Scientist: The target is Resolvase, with this sequence: MIEVTLAGPPLGKERVRLNRHTLSLHTPERTLTYEARLAAEGQHVMGNRPLLTGPIAISLDIYMPVPVSKPKKFREAALAGLIRPIVKPDFDNVAKILGDGLNLVVWRDDCEIISARIEKYYSERPRIVLRAWEWKPDQPAGTGVFG

The starting minibinder is: DIKEALPLFIKLVKIAEEKQLNDPEGRKIMEEYLKNKKSFKKNPEEMRKMIRKLKRKIREYESQ

The predicted pose of the binder on its target:
């Protein structure tokens, strides 16, 4: 099992949009920096290890900043886990940026991910924590029939 | 080789960030890498072109 932590507010993969005034496609500089930091952290964790080979399972914890504009009661409930984020970025966009961003760093292709657990939380330390491992059935072949 | 391209990409972005460079050509190279990195396995000549672009731009930034 490997674990990659990337500090800072979680970012999601944004759809490329035309700039209405210039009609140009542009990736924000913040997104480029985030993806570079993600790749660097993944490379550091992997070291000389070979890439994970599918099937792959992941566990992704998304830690969102607590809004300072909310009442103290809201913020306390959020940090206690009683309230969870219902704001952007969408959970799938975060998973997408991590899946794409760690291609050829942790795994060959994120299509090899066959199981994912994703949770969004509030935290005073915004970040993502991604755990990944090579998925294995609990029992030998021939006993894994479901349904 | 794809293992050569990844460290070069990381280095280019770090230099651009540290020096606060606003360089459209450099940004386009970074975006091209991110868009095409999965296809490089199927297209070694495009990978070699990308490695050359990354190396050239890094040298340019380091000389500024």
């Amino acid at each position: 099992m490997i674990e990659v932590t990337l500090a800072g507010p979680p970012l999601g993969k944004e759809r490329v949009r035309l700039n209405r005034h210039t009609l140009s496609l542009h990736t924000p500089e913040r997104t480029l920096t985030y993806e570079a930091r993600l790749a660097a952290e993944g490379q550091h964790v992997m070291g000389n290890r070979p890439l994970l080979t599918g099937p792959i399972a992941i566990s992704l914890d998304i830690y969102m900043p607590v809004p300072v504009s909310k009442p103290k009661k809201f913020r306390e409930a959020a940090l206690a886990g009683l309230i969870r984020p219902i704001v952007k970025p969408d959970f799938d966009n975060v998973a997408k940026i991590l899946g794409d961003g760690l291609n050829l760093v942790v795994w060959r292709d994120d299509c090899e991910i066959i199981s994912a657990r994703i949770e969004k939380y509030y935290s005073e330390r915004p970040r993502i924590v991604l755990r990944a491992w090579e998925w294995k059935p609990d029992q030998p072949a021939g006993t894994g029939v479901f349904g | 080789d794809i293992k050569e391209a990844l460290p070069l990409f990381i280095k280019l972005v770090k230099i651009a960030e540290e020096k606060q460079l606003n360089d459209p050509e450099g940004r386009k190279i970074m975006e091209e890498y991110l868009k095409n990195k999965k296809s490089f396995k199927k297209n070694p000549e495009e990978m070699r072109k990308m490695i050359r672009k990354l190396k050239r731009k890094i040298r340019e930034y380091e000389s500024q």

Colleague: Every structure and binding outcome here is a computed prediction, not a measurement.

Scientist: Is the binder improved by changing its Glu31 to Leu and Lys38 to Pro?

Colleague: It appears not; predicted binding worsens, and both are dropped. The binder's Glu31 hydrogen-bonds to the target's Thr27, while Lys38 forms salt bridges with the target's Asp109 and Asp110. Neither replacement can do that, and proline may disturb the second helix. The variant has no reliable placement, so either could be responsible.

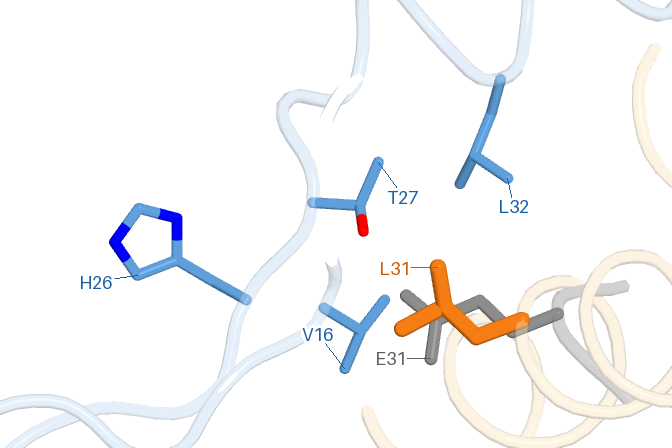
Binder Glu31 to Leu near target Val16, His26, Thr27 and Leu32, with the old side chain gray, the new one orange and target residues blue. The close-ups each come from a single predicted structure, whose polar contacts are dashed; only those that persist from model to model count as bonds in the text.

Scientist: Is a variant with Ile10 to Leu and Val13 to Ile worse than the best design so far?

Colleague: Yes, it is predicted to be worse. On the binder's first helix, Ile10 rests against target Ala39 and Ala40, and Val13 against Ala36. That alanine surface may demand a precise shape, but the variant cannot be positioned with confidence.

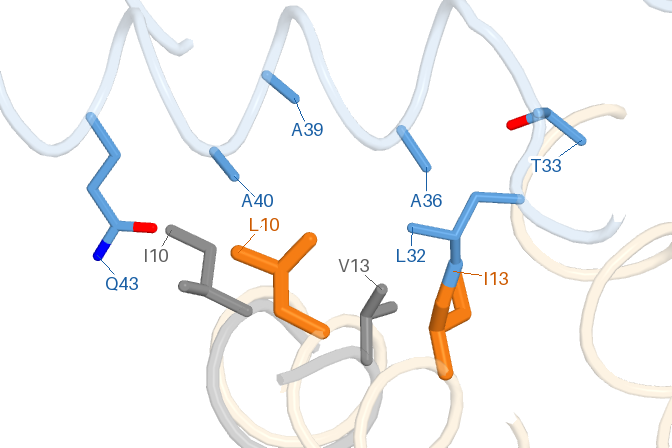
Binder Ile10 to Leu and Val13 to Ile, near target Ala36, Ala39 and Ala40.

Scientist: Does Lys37 to Ser increase binding, decrease it or leave it unchanged?

Colleague: Predicted binding decreases. From the second helix, Lys37 hydrogen-bonds to the target backbone at Asp100 and Gly101. Serine is probably too short to reach, though the new binding arrangement is uncertain.

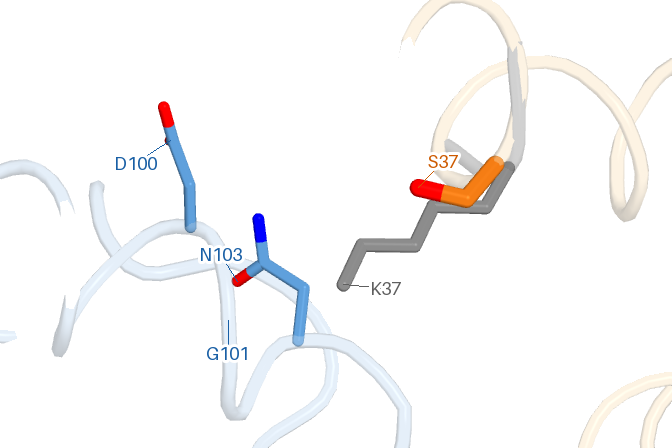
Binder Lys37 to Ser, laid onto the earlier design's pose, near target Asp100, Gly101 and Asn103.

Scientist: Tell me whether Glu31 to Lys affects binding.

Colleague: It doesn't appear to in the prediction, so Glu31 stays. Lysine gives up the hydrogen bonds to target Thr27, keeps touching Leu32 and adds Pro28. Those bonds seem dispensable here, or the new packing compensates.

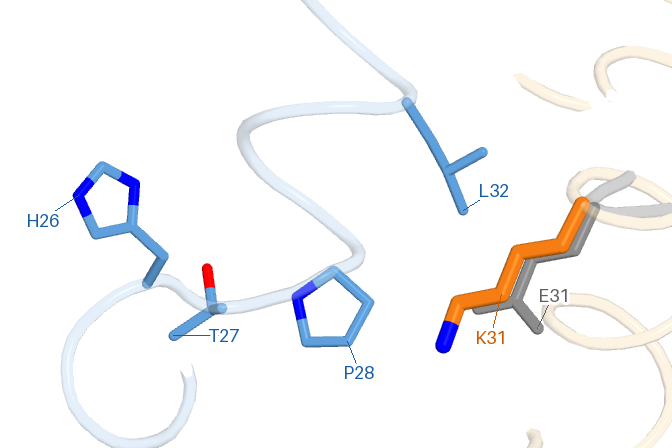
Binder Glu31 to Lys near target Thr27, Pro28 and Leu32.

Scientist: Is Glu18 to Ala an upgrade or a downgrade?

Colleague: Neither; it is a predicted sideways move, and isn't kept. Neither side chain makes lasting contact with the target from this spot on the first helix.

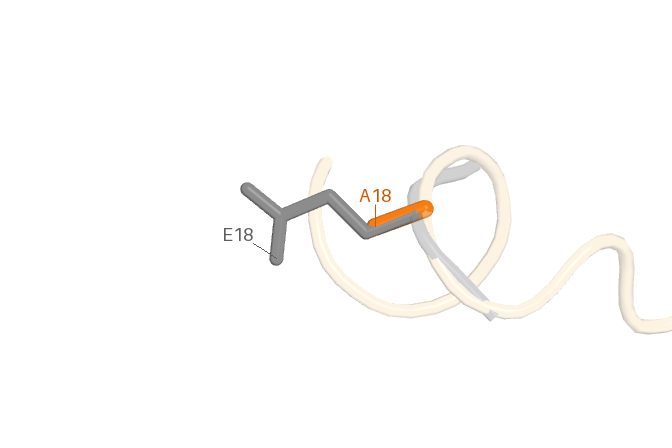
Binder Glu18 to Ala, with no target residue close enough to draw.

Scientist: Does Arg27 to Asn improve the binder?

Colleague: It appears not; predicted binding is about the same. The binder's Arg27, on the second helix, lies against target Leu32. The asparagine variant's placement is too uncertain to say what replaces that contact. The starting design remains the best so far.

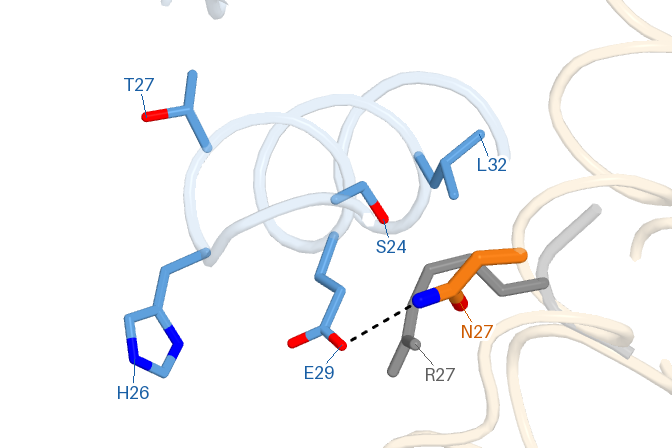
Binder Arg27 to Asn near target His26, Thr27, Glu29 and Leu32.

Scientist: Does combining Pro7 to Asn with Arg27 to Lys make binding worse?

Colleague: No, it is predicted to be better, and both carry forward. Pro7 only grazes target Gln43, whereas asparagine's amide hydrogen-bonds to it and may also suit the first helix better. Lys27 keeps the contact with target Leu32 and adds a hydrogen bond to the backbone of target Thr27. Either mutation, or both, could account for the gain.

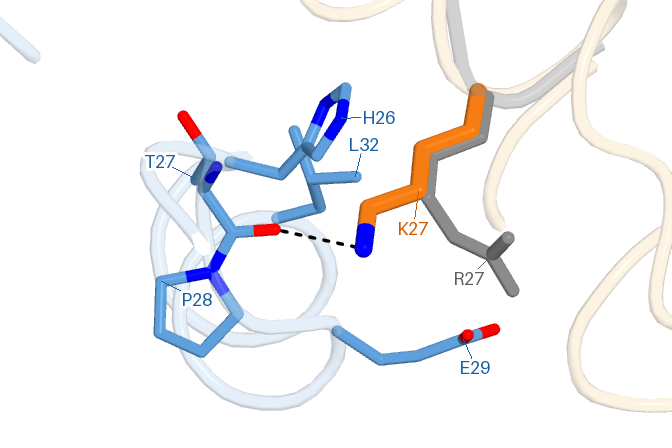
Binder Arg27 to Lys near target His26, Thr27 and Leu32.

Scientist: How would you classify binding after Lys41 to Glu: increased, decreased or unchanged?

Colleague: Increased, by prediction, and this becomes the best design so far. Lys41, on the second helix, puts a positive charge beside the target's positive Arg108. Glutamate forms a salt bridge there instead, which plausibly helps.

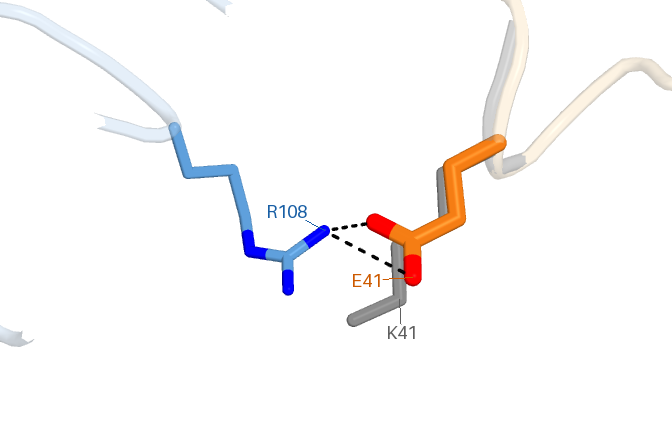
Binder Lys41 to Glu beside target Arg108.

Scientist: Does it affect binding if that Glu41 goes to Arg?

Colleague: It doesn't appear to; the two are predicted to bind about equally, and Glu41 stays. Arginine loses the salt bridge and restores the like charges, but packs against target Leu104 and Arg108. The binder's Lys37 also trades its Leu104 contact for a bond to the target's Gly101 backbone. These gains may offset the repulsion, so charge alone doesn't explain this position.

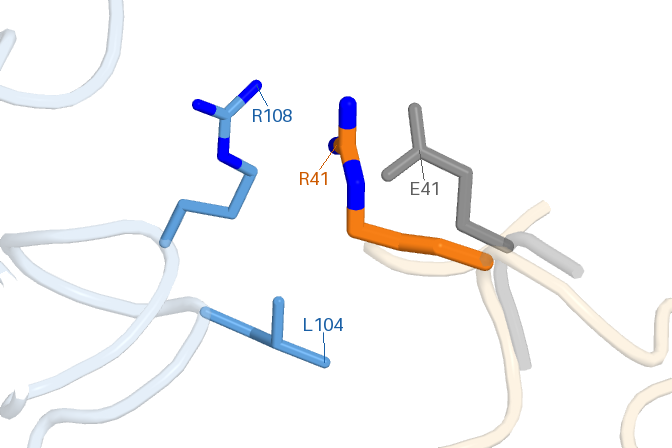
Binder Glu41 to Arg near target Leu104 and Arg108.

Scientist: Is Asn7 to Arg with Glu31 to Lys an upgrade or a downgrade?

Colleague: A predicted downgrade. Arg7 merely brushes target Gln43, losing the hydrogen bond, and Lys31 loses its predecessor's bonds to target Thr27. The binder's Lys27 exchanges hydrogen bonds with target His26 and Thr27 for a salt bridge with Glu29. Lys31 was tolerated earlier, which casts suspicion on Arg7, but that was in a different design.

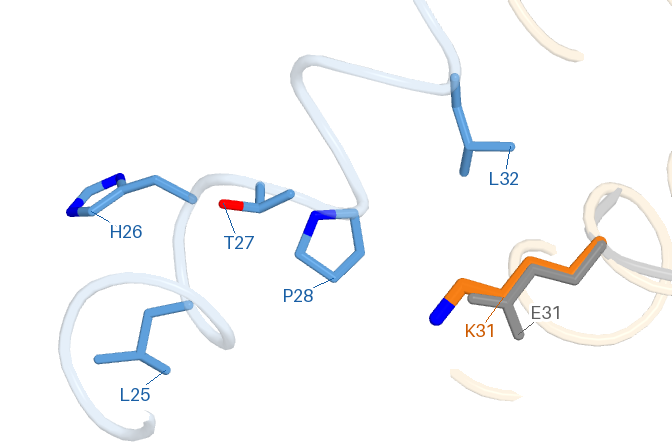
Binder Glu31 to Lys near target Thr27, Pro28 and Leu32.

Scientist: Is the best design so far improved by Lys37 to Ser?

Colleague: It appears not; predicted binding worsens sharply. Lys37 bonds to the target's Asp100 backbone and lies along Leu104, while serine hardly reaches Leu104 and loses the bond. New salt bridges from binder Lys27 and Lys38 don't rescue it. Both serine variants suggest that this position needs length and a hydrogen-bonding tip.

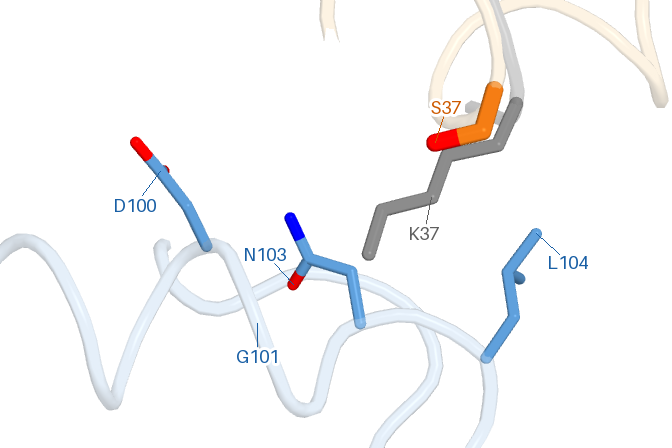
Binder Lys37 to Ser near target Asp100, Gly101, Asn103 and Leu104.

Scientist: Is the variant with Glu17 to Asp and Leu34 to Phe a worse binder?

Colleague: Yes, far worse in the prediction. The shorter Asp17 loses a faint contact with target Thr33. Leu34 sits against target Glu35, and phenylalanine touches Ala36 as well, but the binder shifts and its Lys27 loses target His26, Thr27 and Leu32. The ring may be too bulky, although this step cannot separate the two mutations.

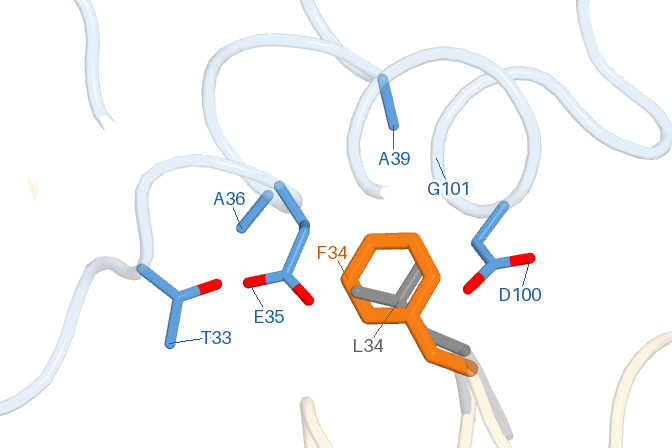
Binder Leu34 to Phe near target Glu35 and Ala36, with the old binder laid onto the new pose.

Scientist: Classify the effect on binding of Ile2 to Leu with Lys38 to Tyr.

Colleague: A large predicted decrease. The binder's Ile2 contacts target Leu104, and Lys38 contacts Asn103 while pairing with Asp109. Tyrosine has no charge for that pairing, and leucine branches differently from isoleucine. With no dependable model of the complex, the cause stays open.

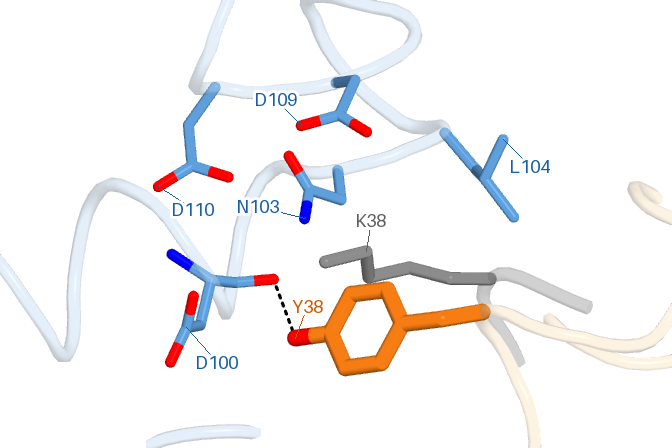
Binder Lys38 to Tyr near target Asn103, Asp109 and Asp110.

Scientist: Tell me whether Leu12 to Ala affects binding.

Colleague: It seems to: predicted binding improves, making this the best design so far. Neither residue holds any contact with the target, and binder Lys27 even loses its bond to target His26, so the contacts don't explain the gain. Alanine might subtly change how the first helix settles.

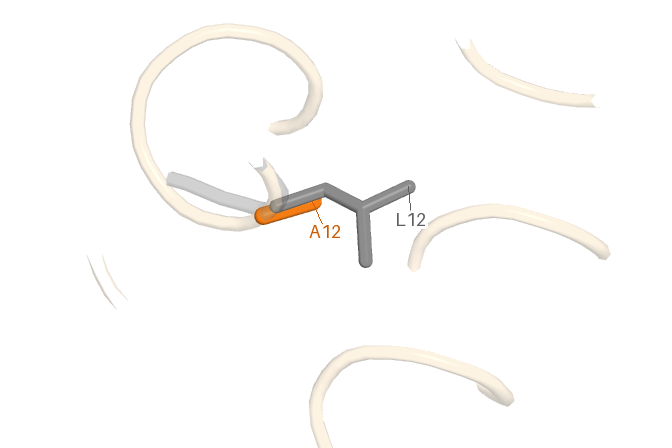
Binder Leu12 to Ala, with no target residue close enough to draw.

Scientist: Would Phe9 to Thr be an upgrade or a downgrade?

Colleague: A large predicted downgrade. Phe9 covers target Ala36 from the first helix, and threonine loses that contact. The second helix picks up some packing, but its Lys37 loses the bond to target Asp100. The large nonpolar ring probably fills space that threonine cannot.

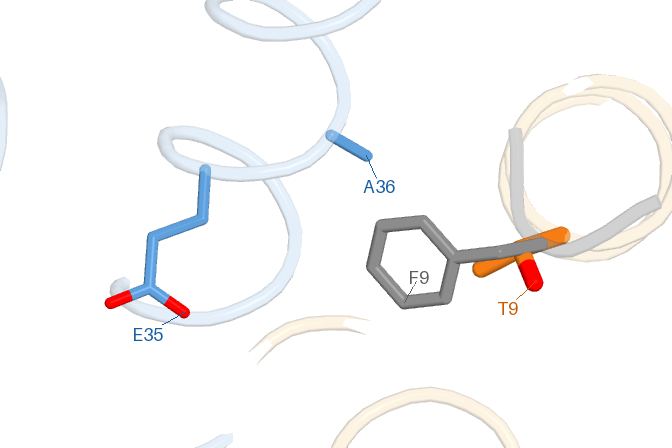
Binder Phe9 to Thr near target Glu35 and Ala36.

Scientist: Do Lys3 to Arg and Asn22 to Pro improve the binder?

Colleague: It appears not; predicted binding is much weaker. Neither position steadily touches the target, before or after, though target Leu32 loses binder Lys27 and gains Leu34. Proline might reshape the loop between the helices, but the contacts give no clear cause.

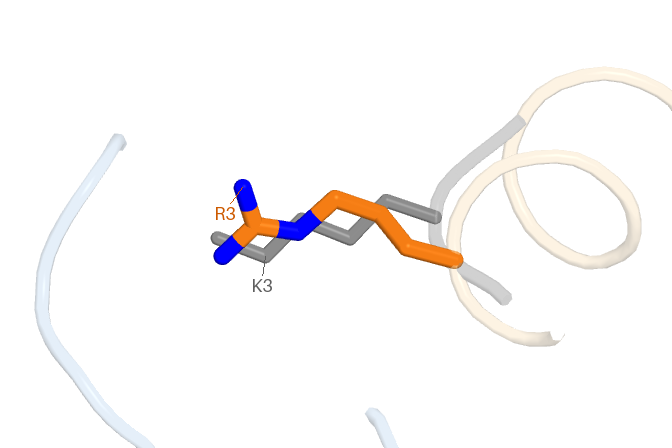
Binder Lys3 to Arg, with no target residue close enough to draw.

Scientist: Is Ile10 to Leu alone worse than the best design so far?

Colleague: Yes, it is predicted to be far worse. Isoleucine covers target Ala39 and Ala40, while leucine covers Ala36 and Ala40. Target Leu32 also loses binder Lys27 and gains Phe9. The two side chains are the same size, so branching near the backbone probably matters for this fit.

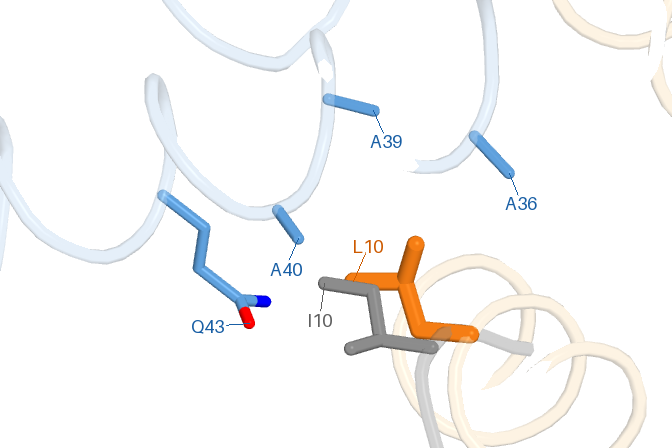
Binder Ile10 to Leu near target Ala36, Ala39, Ala40 and Gln43.

Scientist: With Val13 to Ile and Lys38 to Thr, is binding increased, decreased or unchanged?

Colleague: Greatly decreased, in the prediction. Ile13 keeps target Ala36 and adds Leu32, while Thr38 keeps Asn103 but loses the Asp109 salt bridge. Crowding or the missing charge could be responsible, since neither mutation is tried alone.

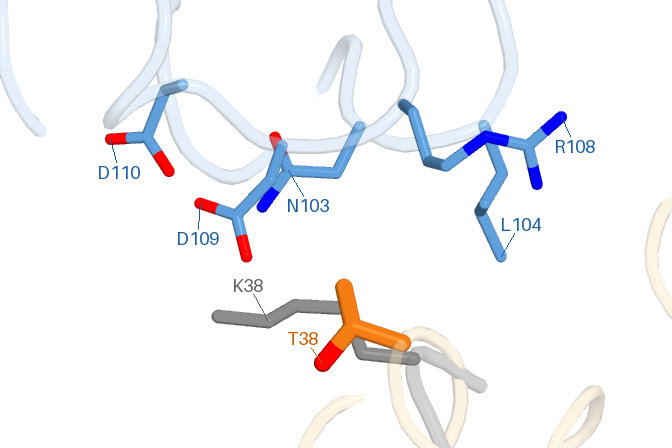
Binder Lys38 to Thr near target Asn103, Asp109 and Asp110.

Scientist: Which design is best overall?

Colleague: The one carrying Pro7 to Asn, Leu12 to Ala, Arg27 to Lys and Lys41 to Glu. It is predicted to bind far better than the start, with a confidently modelled interface. Its sequence is: DIKEALNLFIKAVKIAEEKQLNDPEGKKIMEEYLKNKKSFEKNPEEMRKMIRKLKRKIREYESQ

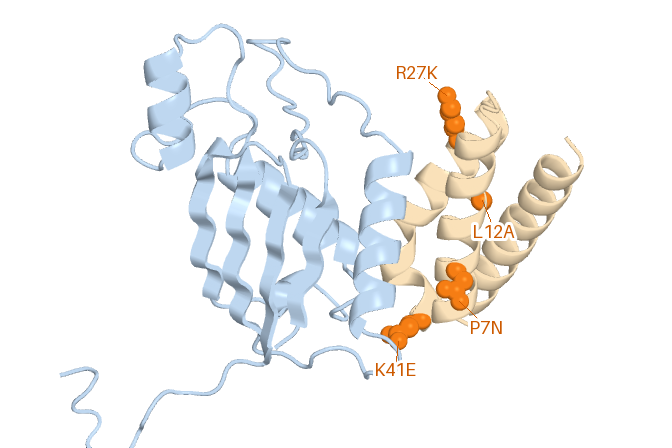
The whole final complex, with the target pale blue, the binder pale orange and side chains that differ from the start as orange spheres.

Scientist: So what does this target want from a binder?

Colleague: The predictions favor closely fitting nonpolar side chains over the target's Ala36, Ala39 and Ala40, especially binder Phe9 and Ile10, with Val13 alongside. Binder Ile2 and Leu6 meet target Leu104 and Val105, Leu34 meets Glu35, and Lys27, Met30 and Glu31 gather around Leu32.

Among polar contacts, they favor the binder's long Lys37 reaching the target backbone at Asp100, Gly101 and Asn103, and Glu41 facing Arg108, though arginine does about as well there. Binder Asn7 bonding to target Gln43 and Lys38 pairing with Asp109 look useful, but neither position is changed alone. Away from the interface, they favor alanine over leucine at binder position 12.

They argue against shrinking Phe9 or Lys37 and against even the modest swap of Ile10 to Leu. More tentatively, from paired mutations, they disfavor new prolines, extra bulk at binder positions 13 and 34, and removing the charge of Lys38.